Interviewer: The starting design is a 74-residue minibinder against a chemotaxis phosphatase CheX-like domain-containing protein from Eubacteriales.

Target sequence: MIPLTQNEILDILDCSMQEITNRMARIYPCKQDSSPSGDVCTVFTTFEGGYHADLTLYMDTALLTRLTQTVTQSETVSPKDIEDFTKEYFNVICGHIVARLFQTAHISSRFCIPRFYPGLHPPENADNTGSFYCVLSYVSGSNERAQLIHQLPPKKPNKGVSNYGEKDHDRG

Starting binder: MAEFYFFNPEFLRRLLAKSPKAAERLLRKQEEIVEEAERRGGFDDEWLFRAIEELYEMFLDALESMRERRERRR

Predicted starting complex, target first:
Amino acid sequence: MIPLTQNEILDILDCSMQEITNRMARIYPCKQDSSPSGDVCTVFTTFEGGYHADLTLYMDTALLTRLTQTVTQSETVSPKDIEDFTKEYFNVICGHIVARLFQTAHISSRFCIPRFYPGLHPPENADNTGSFYCVLSYVSGSNERAQLIHQLPPKKPNKGVSNYGEKDHDRG
Amino acid sequence: MAEFYFFNPEFLRRLLAKSPKAAERLLRKQEEIVEEAERRGGFDDEWLFRAIEELYEMFLDALESMRERRERRR
């Protein structure tokens, strides 16, 4: 296993987002500091192993709708179609990340089946103080927005005051 | 947690409904990956991640081919 810098990890995440989005849908989002619009969907997973992190994707519902329409070649898509597509789409992105981490640095990781939420769903560990967040923000050519949030396990300064249930709290 | 990151078969068949041979090749490739892991007694990382990359390349190529055929009909 070769340690990666934070920038090298972010480059792998970005490459995977771009390559899969480009190749599945011929959509070319640009990295740009921006916030998602108010109408978004959320998809979430956890990586375990040599890369231990939570990944959350917020994407404008308009962009997910267009991605779904483009890839399925359908003018009309239901919310269920968008959910089904989004989970598989993010699954492919995450699989690309896992393979690239191994290829680049021999980092062995696995991830959970992605979970989809309509609307803005906060990252499941959002309340952990000291958690490290990195954000990759994207804007499409049609001004649709996405953010990929990469959250590392927090540094915990002191655990002596944790309430009961700390076992569930220590793991994602 | 170490579950495979494979396509849902019903999703893949719906997605590639106009290219059913491509869908079945992808599903067969997925089955071959599982069968080989069973013969090896599990998944080692180098083999598994290479197999996943191959599967995803086949998938992306199938989508691109389907799109190119549609564009040629226009």
């Amino acid at each position: 296993m070769i340690p990666l810098t934070q920038n090298e990890i972010l480059d792998i995440l970005d490459c995977s987002m771009q390559e899969i989005t480009n190749r599945m849908a011929r959509i070319y989002p640009c990295k740009q500091d921006s916030s998602p619009s108010g109408d978004v969907c959320t998809v979430f997973t956890t990586f375990e192993g040599g890369y231990h992190a939570d990944l959350t994707l917020y994407m404008d519902t308009a962009l997910l709708t267009r991605l779904t329409q483009t890839v399925t070649q359908s003018e009309t898509v239901s919310p269920k179609d968008i959910e089904d597509f989004t989970k598989e789409y993010f699954n492919v992105i995450c699989g690309h990340i896992v393979a690239r981490l191994f290829q680049t640095a021999h980092i062995s990781s696995r991830f959970c089946i992605p979970r989809f939420y309509p609307g803005l769903h906060p990252p499941e560990n959002a309340d952990n103080t000291g958690s490290f967040y990195c954000v990759l923000s994207y804007v499409s050519g049609s001004n649709e927005r996405a953010q990929l949030i990469h959250q590392l396990p927090p540094k915990k300064p002191n655990k002596g005051v944790s309430n009961y249930g700390e076992k569930d709290h220590d793991r994602g | 947690m170490a579950e495979f990151y494979f396509f849902n078969p019903e999703f893949l068949r719906r997605l590639l409904a106009k290219s059913p041979k491509a869908a079945e090749r992808l599903l067969r490739k997925q089955e071959e990956i599982v069968e080989e892991a069973e013969r090896r007694g599990g998944f080692d990382d180098e083999w598994l991640f290479r197999a996943i990359e191959e599967l995803y390349e086949m998938f992306l190529d199938a989508l691109e081919s389907m799109r190119e055929r549609r564009e040629r009909r226009r």

How does it sit?

Designer: The structures and binding effects I describe all come from computation, not measurement. The binder's third helix lies across the target, with Phe49 against target Val98, Ala99, Phe102 and Arg110, and acidic side chains farther along pairing with target Arg23 and Arg26. In the binder's opening loop, Tyr5 hydrogen-bonds to target Asn91 and Phe111. Its first helix rests on target Val71, Thr72, Phe85 and Glu88.

Interviewer: With that as the working design, what do the binder swaps Y5F+L63A+E64R do?

Designer: They are predicted to weaken binding greatly. Phe5 keeps contact with target Phe111 but loses both hydrogen bonds, Ala63 gives up most of leucine's packing against target Met24 and Val71, and Arg64 cannot pair with target Arg26. Any of these losses could contribute.

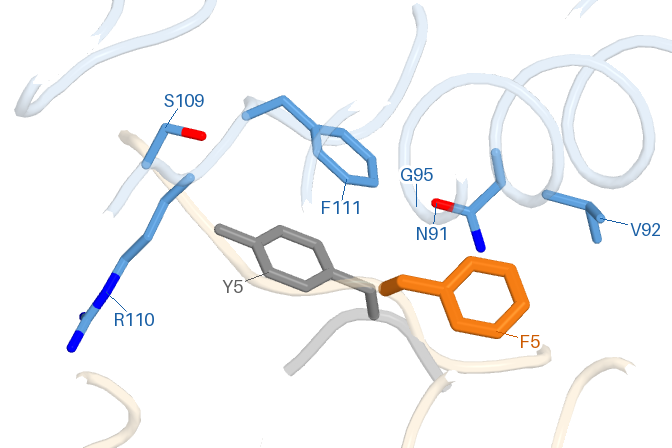
Y5F near target Asn91, Arg110 and Phe111, with the old side chain gray, the new one orange and target residues blue. Dashes in these pictures mark polar contacts in a single prediction; the text counts only contacts that most of the models share.

Interviewer: What about Y5F+E53D+R70A?

Designer: This variant scores below the working design. Phe5 touches target Val98 and Phe111, again without the hydrogen bonds. The shorter Asp53 hardly reaches target Ala99, and Ala70 loses the hydrogen bond to target Gln73.

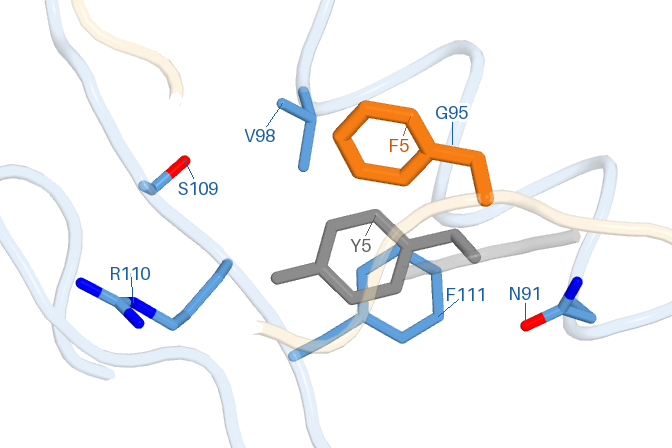
Y5F beside target Val98, Arg110 and Phe111.

Interviewer: And L48Y+E53D+R70A?

Designer: The score is about level. The pose shifts and Tyr48 settles against target Arg110, perhaps offsetting the reduced contact at binder positions 53 and 70. Alternatively, those two swaps cost little, which would implicate Y5F in the previous variant.

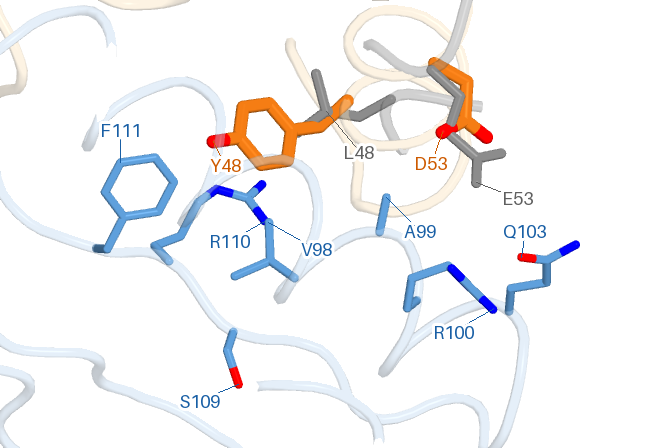
L48Y+E53D near target Ala99, Gln103 and Arg110.

Interviewer: How does E31R+E53L+Y56I fare?

Designer: It is strongly disfavored by the calculation. The binder takes a different pose, in which positions 53 and 56 no longer hold target Ala99, Val92 and Gly95. Binder position 31 has no stable contact either way, and the contacts don't reveal which swap causes the move.

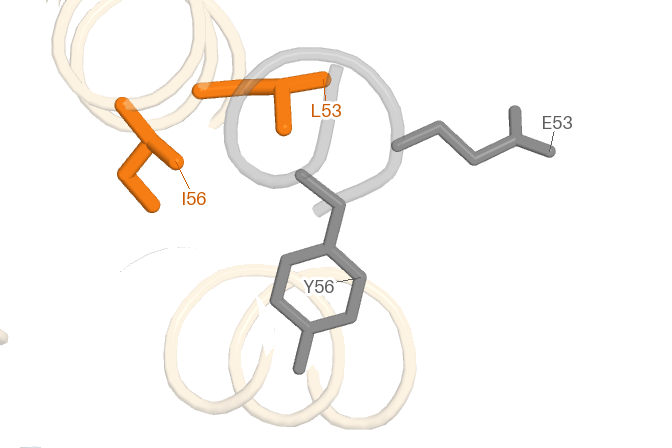
Y56I+E53L with the old binder laid onto the new pose and no target residue close enough to draw.

Interviewer: What happens with F4M+F49Y+Y56I?

Designer: It is predicted to strengthen binding and becomes the working design. Tyr49 keeps a ring against target Val98, Ala99 and Phe102, while adding contact with Ser108 and a hydrogen bond to the Ser109 backbone. Ile56 retains target Val92 and Gly95 and adds His96, so isoleucine can fit here. Met4 makes no lasting contact. The new hydroxyl plausibly helps by anchoring the ring, though its effect isn't isolated.

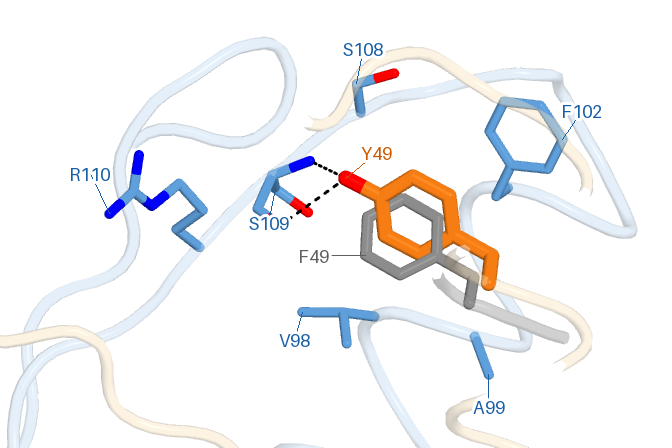
F49Y among target Val98, Phe102, Ser108 and Ser109.

Interviewer: From there, what does F6R+E57D+M58R do?

Designer: It leaves predicted binding about the same. Arg6 hydrogen-bonds through its backbone to target Asn91, Asp57 preserves the salt bridge to target Arg23, and Arg58 stays off the interface. Binder Tyr49 loses its hydrogen bond, so gains and losses may cancel.

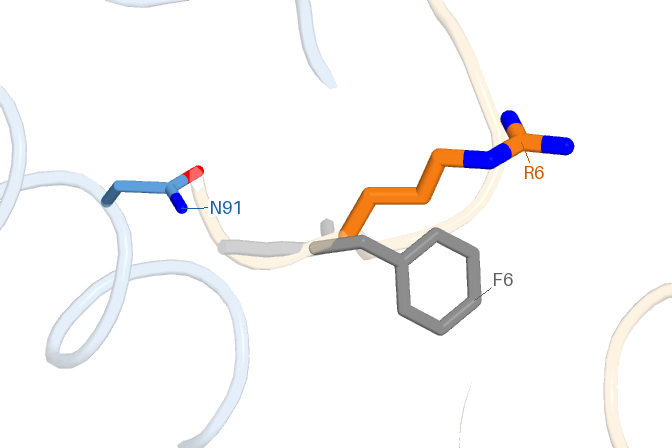
F6R next to target Asn91.

Interviewer: And Y49I+E64Y+R70N?

Designer: That combination is expected to hurt. Ile49 holds only target Phe102, lacking tyrosine's reach and hydroxyl. Tyr64 also gives up the salt bridge to target Arg26, although Asn70 still hydrogen-bonds to target Gln73.

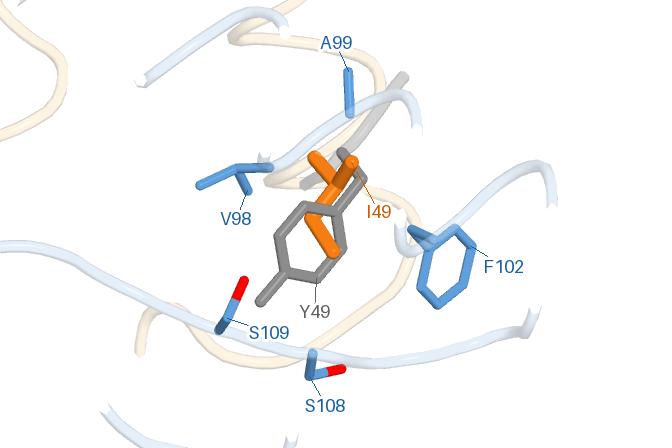
Y49I near target Val98, Phe102 and Ser109.

Interviewer: What about Y49L+I52K+E64A?

Designer: It scores far below the working design. No reliable placement emerges, so I can't describe new contacts. The swaps remove the binder's Tyr49 ring and an acid paired with target Arg26, and introduce a charge near target Gly95, where burial could be costly.

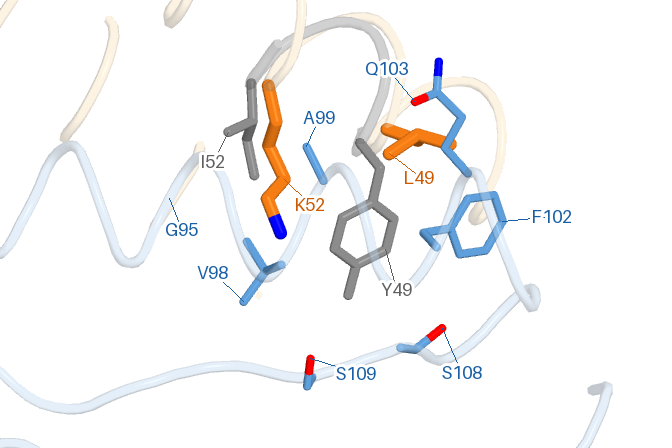
Y49L+I52K laid onto the earlier design's pose, near target Gly95, Val98 and Phe102.

Interviewer: How does E3L+Y49A+L60H compare?

Designer: It is far inferior by the score. Little Ala49 keeps only target Phe102, His60 loses leucine's contact with target Met24, and binder Asp61 no longer pairs with target Arg23. Leu3 gains contact with target Arg110, apparently too little to compensate.

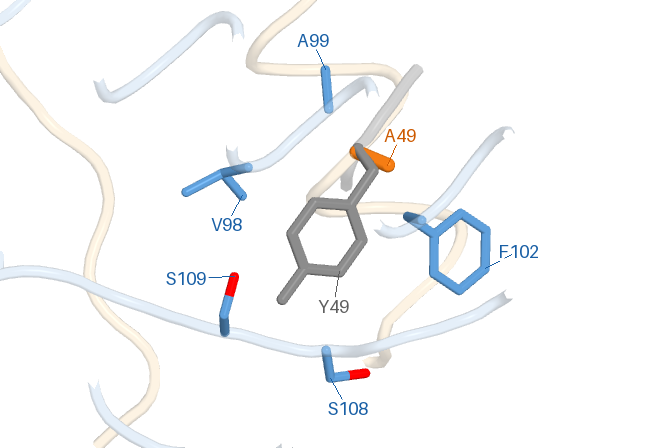
Y49A facing target Val98, Ala99 and Phe102.

Interviewer: And F6L+R14N+L60V?

Designer: The calculation finds little difference. Binder positions 6 and 14 only graze the target in the working design, so there may be little to lose. Val60 stays against target Arg23 but leaves Met24, suggesting that this contact is dispensable.

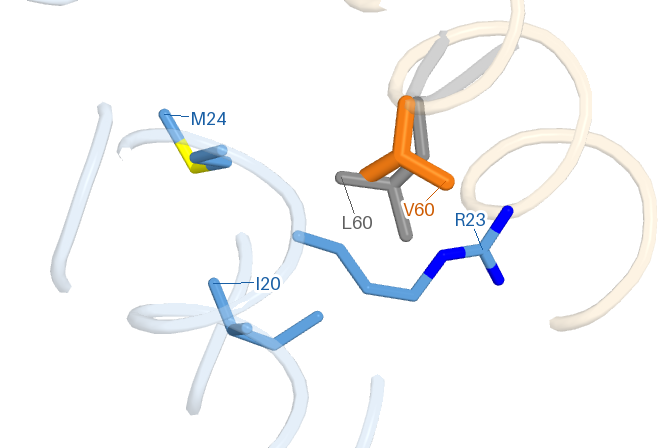
L60V beside target Ile20, Arg23 and Met24.

Interviewer: What comes of M4K+Y49M+R67A?

Designer: Binding is predicted to weaken. Met49 reaches target Val98 and Phe102 but cannot replace tyrosine's hydrogen bond. Ala67 loses the hydrogen bond to the target's Met24 backbone, and Lys4 sits near target Arg171, where like charges may repel.

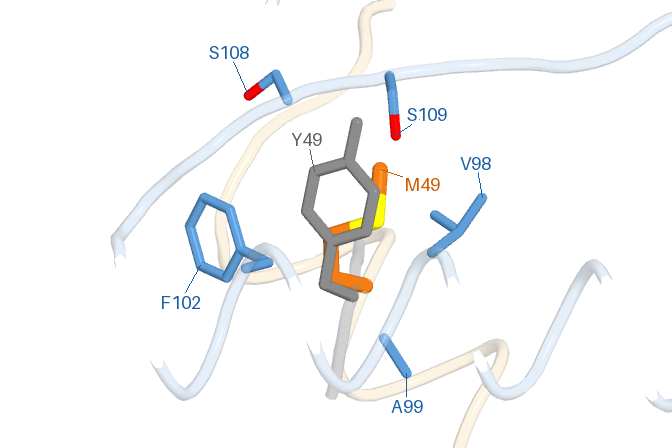
Y49M near target Val98, Phe102 and Ser109.

Interviewer: What about F11L+E57G+M66A?

Designer: It scores about even with the working design. Leu11 loses target Phe85 but keeps Asp84 and Glu88, and binder position 66 remains peripheral. Gly57 drops a salt bridge to target Arg23, perhaps tolerated because binder Asp61 also pairs with that arginine.

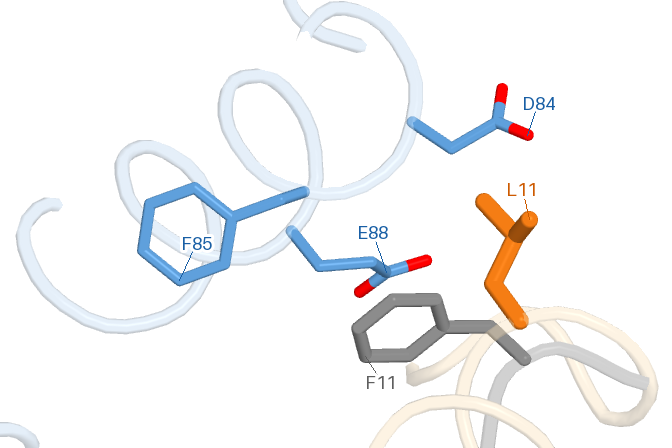
F11L beside target Asp84, Phe85 and Glu88.

Interviewer: How does E3R+Y5F+E53D fare?

Designer: The calculation favors it, and it becomes the working design. Arg3 forms a backbone-to-backbone hydrogen bond with target Phe111, on a strand. Phe5 nestles against target Asn91, Val92, Gly95 and Phe111, and Asp53 meets target Ala99. Y5F appeared in losing variants earlier, but there it replaced a hydrogen-bonded tyrosine. Here Tyr5 only rested on target Phe111, so removing its hydroxyl may cost little and let the ring settle. No swap earns sole credit.

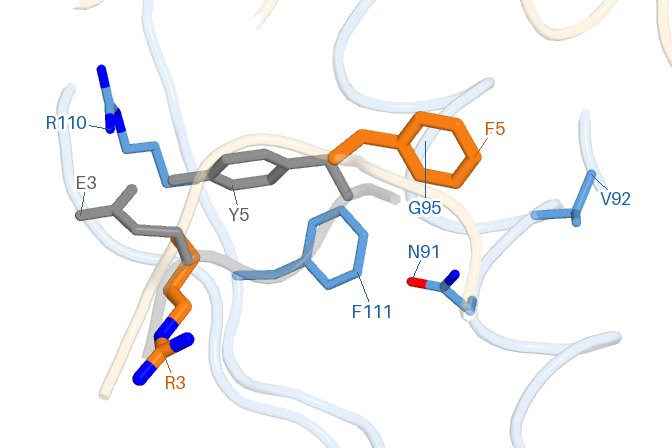
Y5F+E3R near target Asn91, Val92, Gly95 and Phe111.

Interviewer: On that background, what does M1W+F5K+Y49E do?

Designer: It is expected to hurt badly. Lys5 loses target Asn91, Val92 and Gly95, Glu49 keeps only target Phe102, and binder Arg3 loses its backbone bond. Charges probably suit these largely nonpolar sites poorly, outweighing Trp1's new contact with target Glu48.

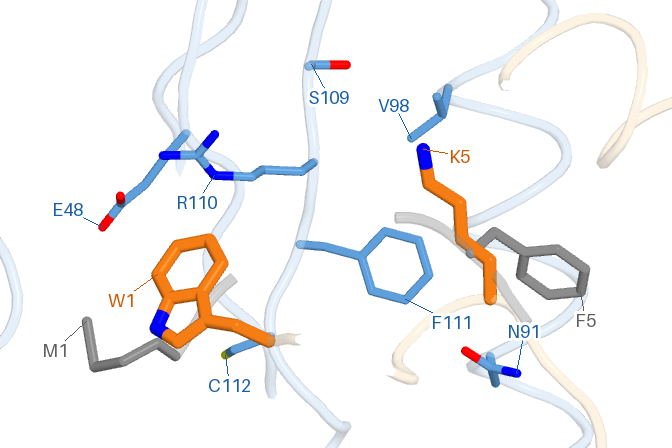
F5K+M1W near target Glu48, Val98 and Phe111.

Interviewer: And K18I+E57D+D61S?

Designer: Predicted binding is essentially unchanged. Asp57 keeps the salt bridge to target Arg23, Ser61 hydrogen-bonds to it, and binder Glu64 switches to it from target Arg26. Ile18 has no stable contact. This polar network seems able to rearrange.

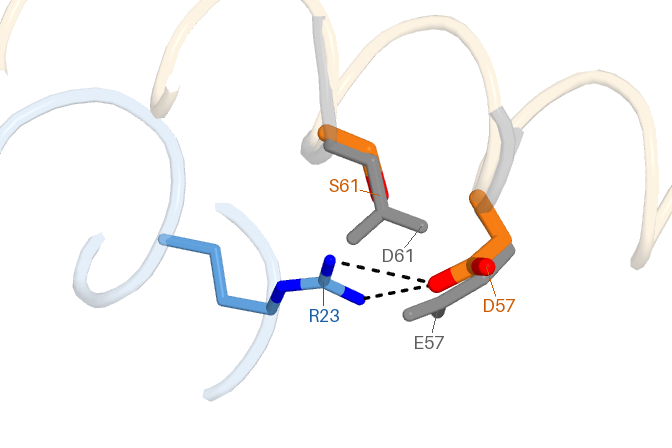
E57D+D61S around target Arg23.

Interviewer: What happens with F7Y+M66L+R67F?

Designer: This variant is inferior by the score. Tyr7 loosens the contact with target Val92, perhaps because its hydroxyl fits poorly. Phe67 lies against target Met24, Arg26 and Thr70 but cannot donate arginine's hydrogen bond to the Met24 backbone. Leu66 stays marginal.

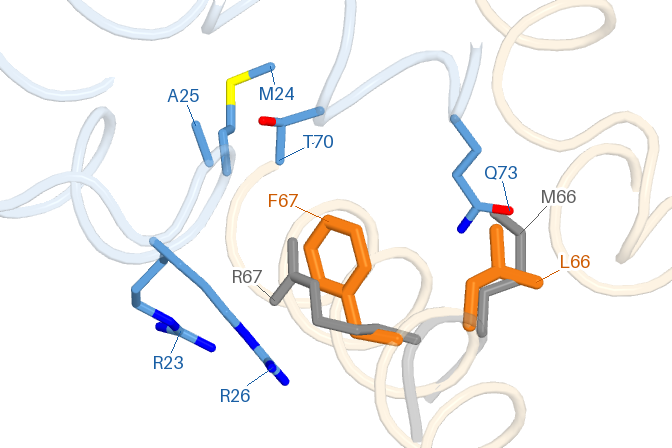
R67F+M66L near target Met24, Arg26, Thr70 and Gln73.

Interviewer: And F5Y+I52V+F59M?

Designer: It scores below the working design. Tyr5 touches the same residues as Phe5, so its contacts don't explain the drop, and Val52 still only skims target Gly95. Met59 loses target Met24, binder Phe7 leaves target Val92, and binder Asn8 and Arg14 lose polar bonds to target Glu88 and Asp84. The cost may be spread among these.

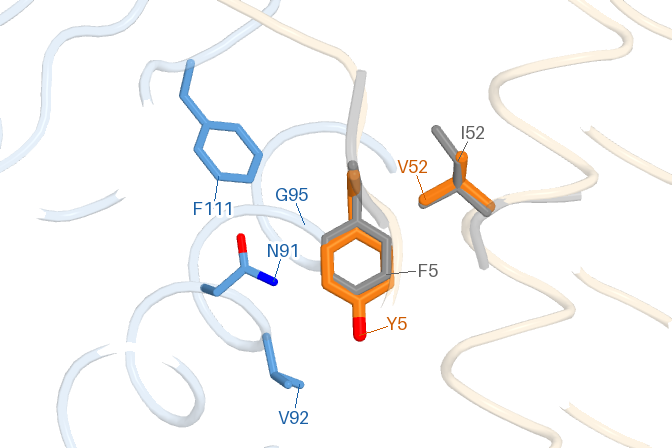
F5Y+I52V near target Asn91, Val92, Gly95 and Phe111.

Interviewer: Which design is best overall?

Designer: The one carrying E3R+F4M+Y5F+F49Y+E53D+Y56I. It scores far above the start, and its interface is predicted with confidence.

Final binder: MARMFFFNPEFLRRLLAKSPKAAERLLRKQEEIVEEAERRGGFDDEWLYRAIDELIEMFLDALESMRERRERRR

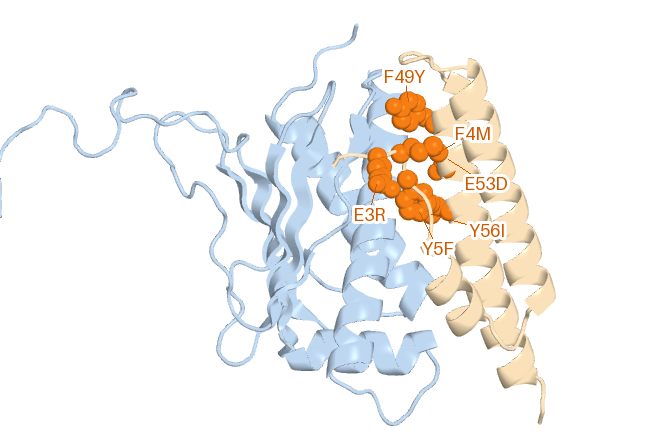
The final complex, with the target pale blue, the binder pale orange and side chains that differ from the start as orange spheres.

Interviewer: So what does this target want from a binder?

Designer: The predictions favor two aromatic anchors, though the grouped swaps make each assignment an inference. At binder position 49, tyrosine covers target Val98 and Phe102 and hydrogen-bonds to the Ser109 backbone. At position 5, phenylalanine fits between target Val92, Gly95 and Phe111 in the final setting, with the neighboring binder backbone bonded to the target's strand.

They also favor nonpolar support from binder Phe7, Ile56, Phe59 and Leu63 across target Val92, Gly95 and Met24. Acids among binder positions 57, 61, 64 and 71 suit target Arg23 and Arg26, and Arg67 on the binder supplies a hydrogen bond to the target backbone. Binder positions 6, 11, 14, 18, 57, 58 and 61 appear more forgiving.

The predictions argue against aliphatic or acidic side chains at binder position 49 and lysine at 5. They also caution against giving up the acid at 64 or the donor at 67, since every variant that does so scores lower.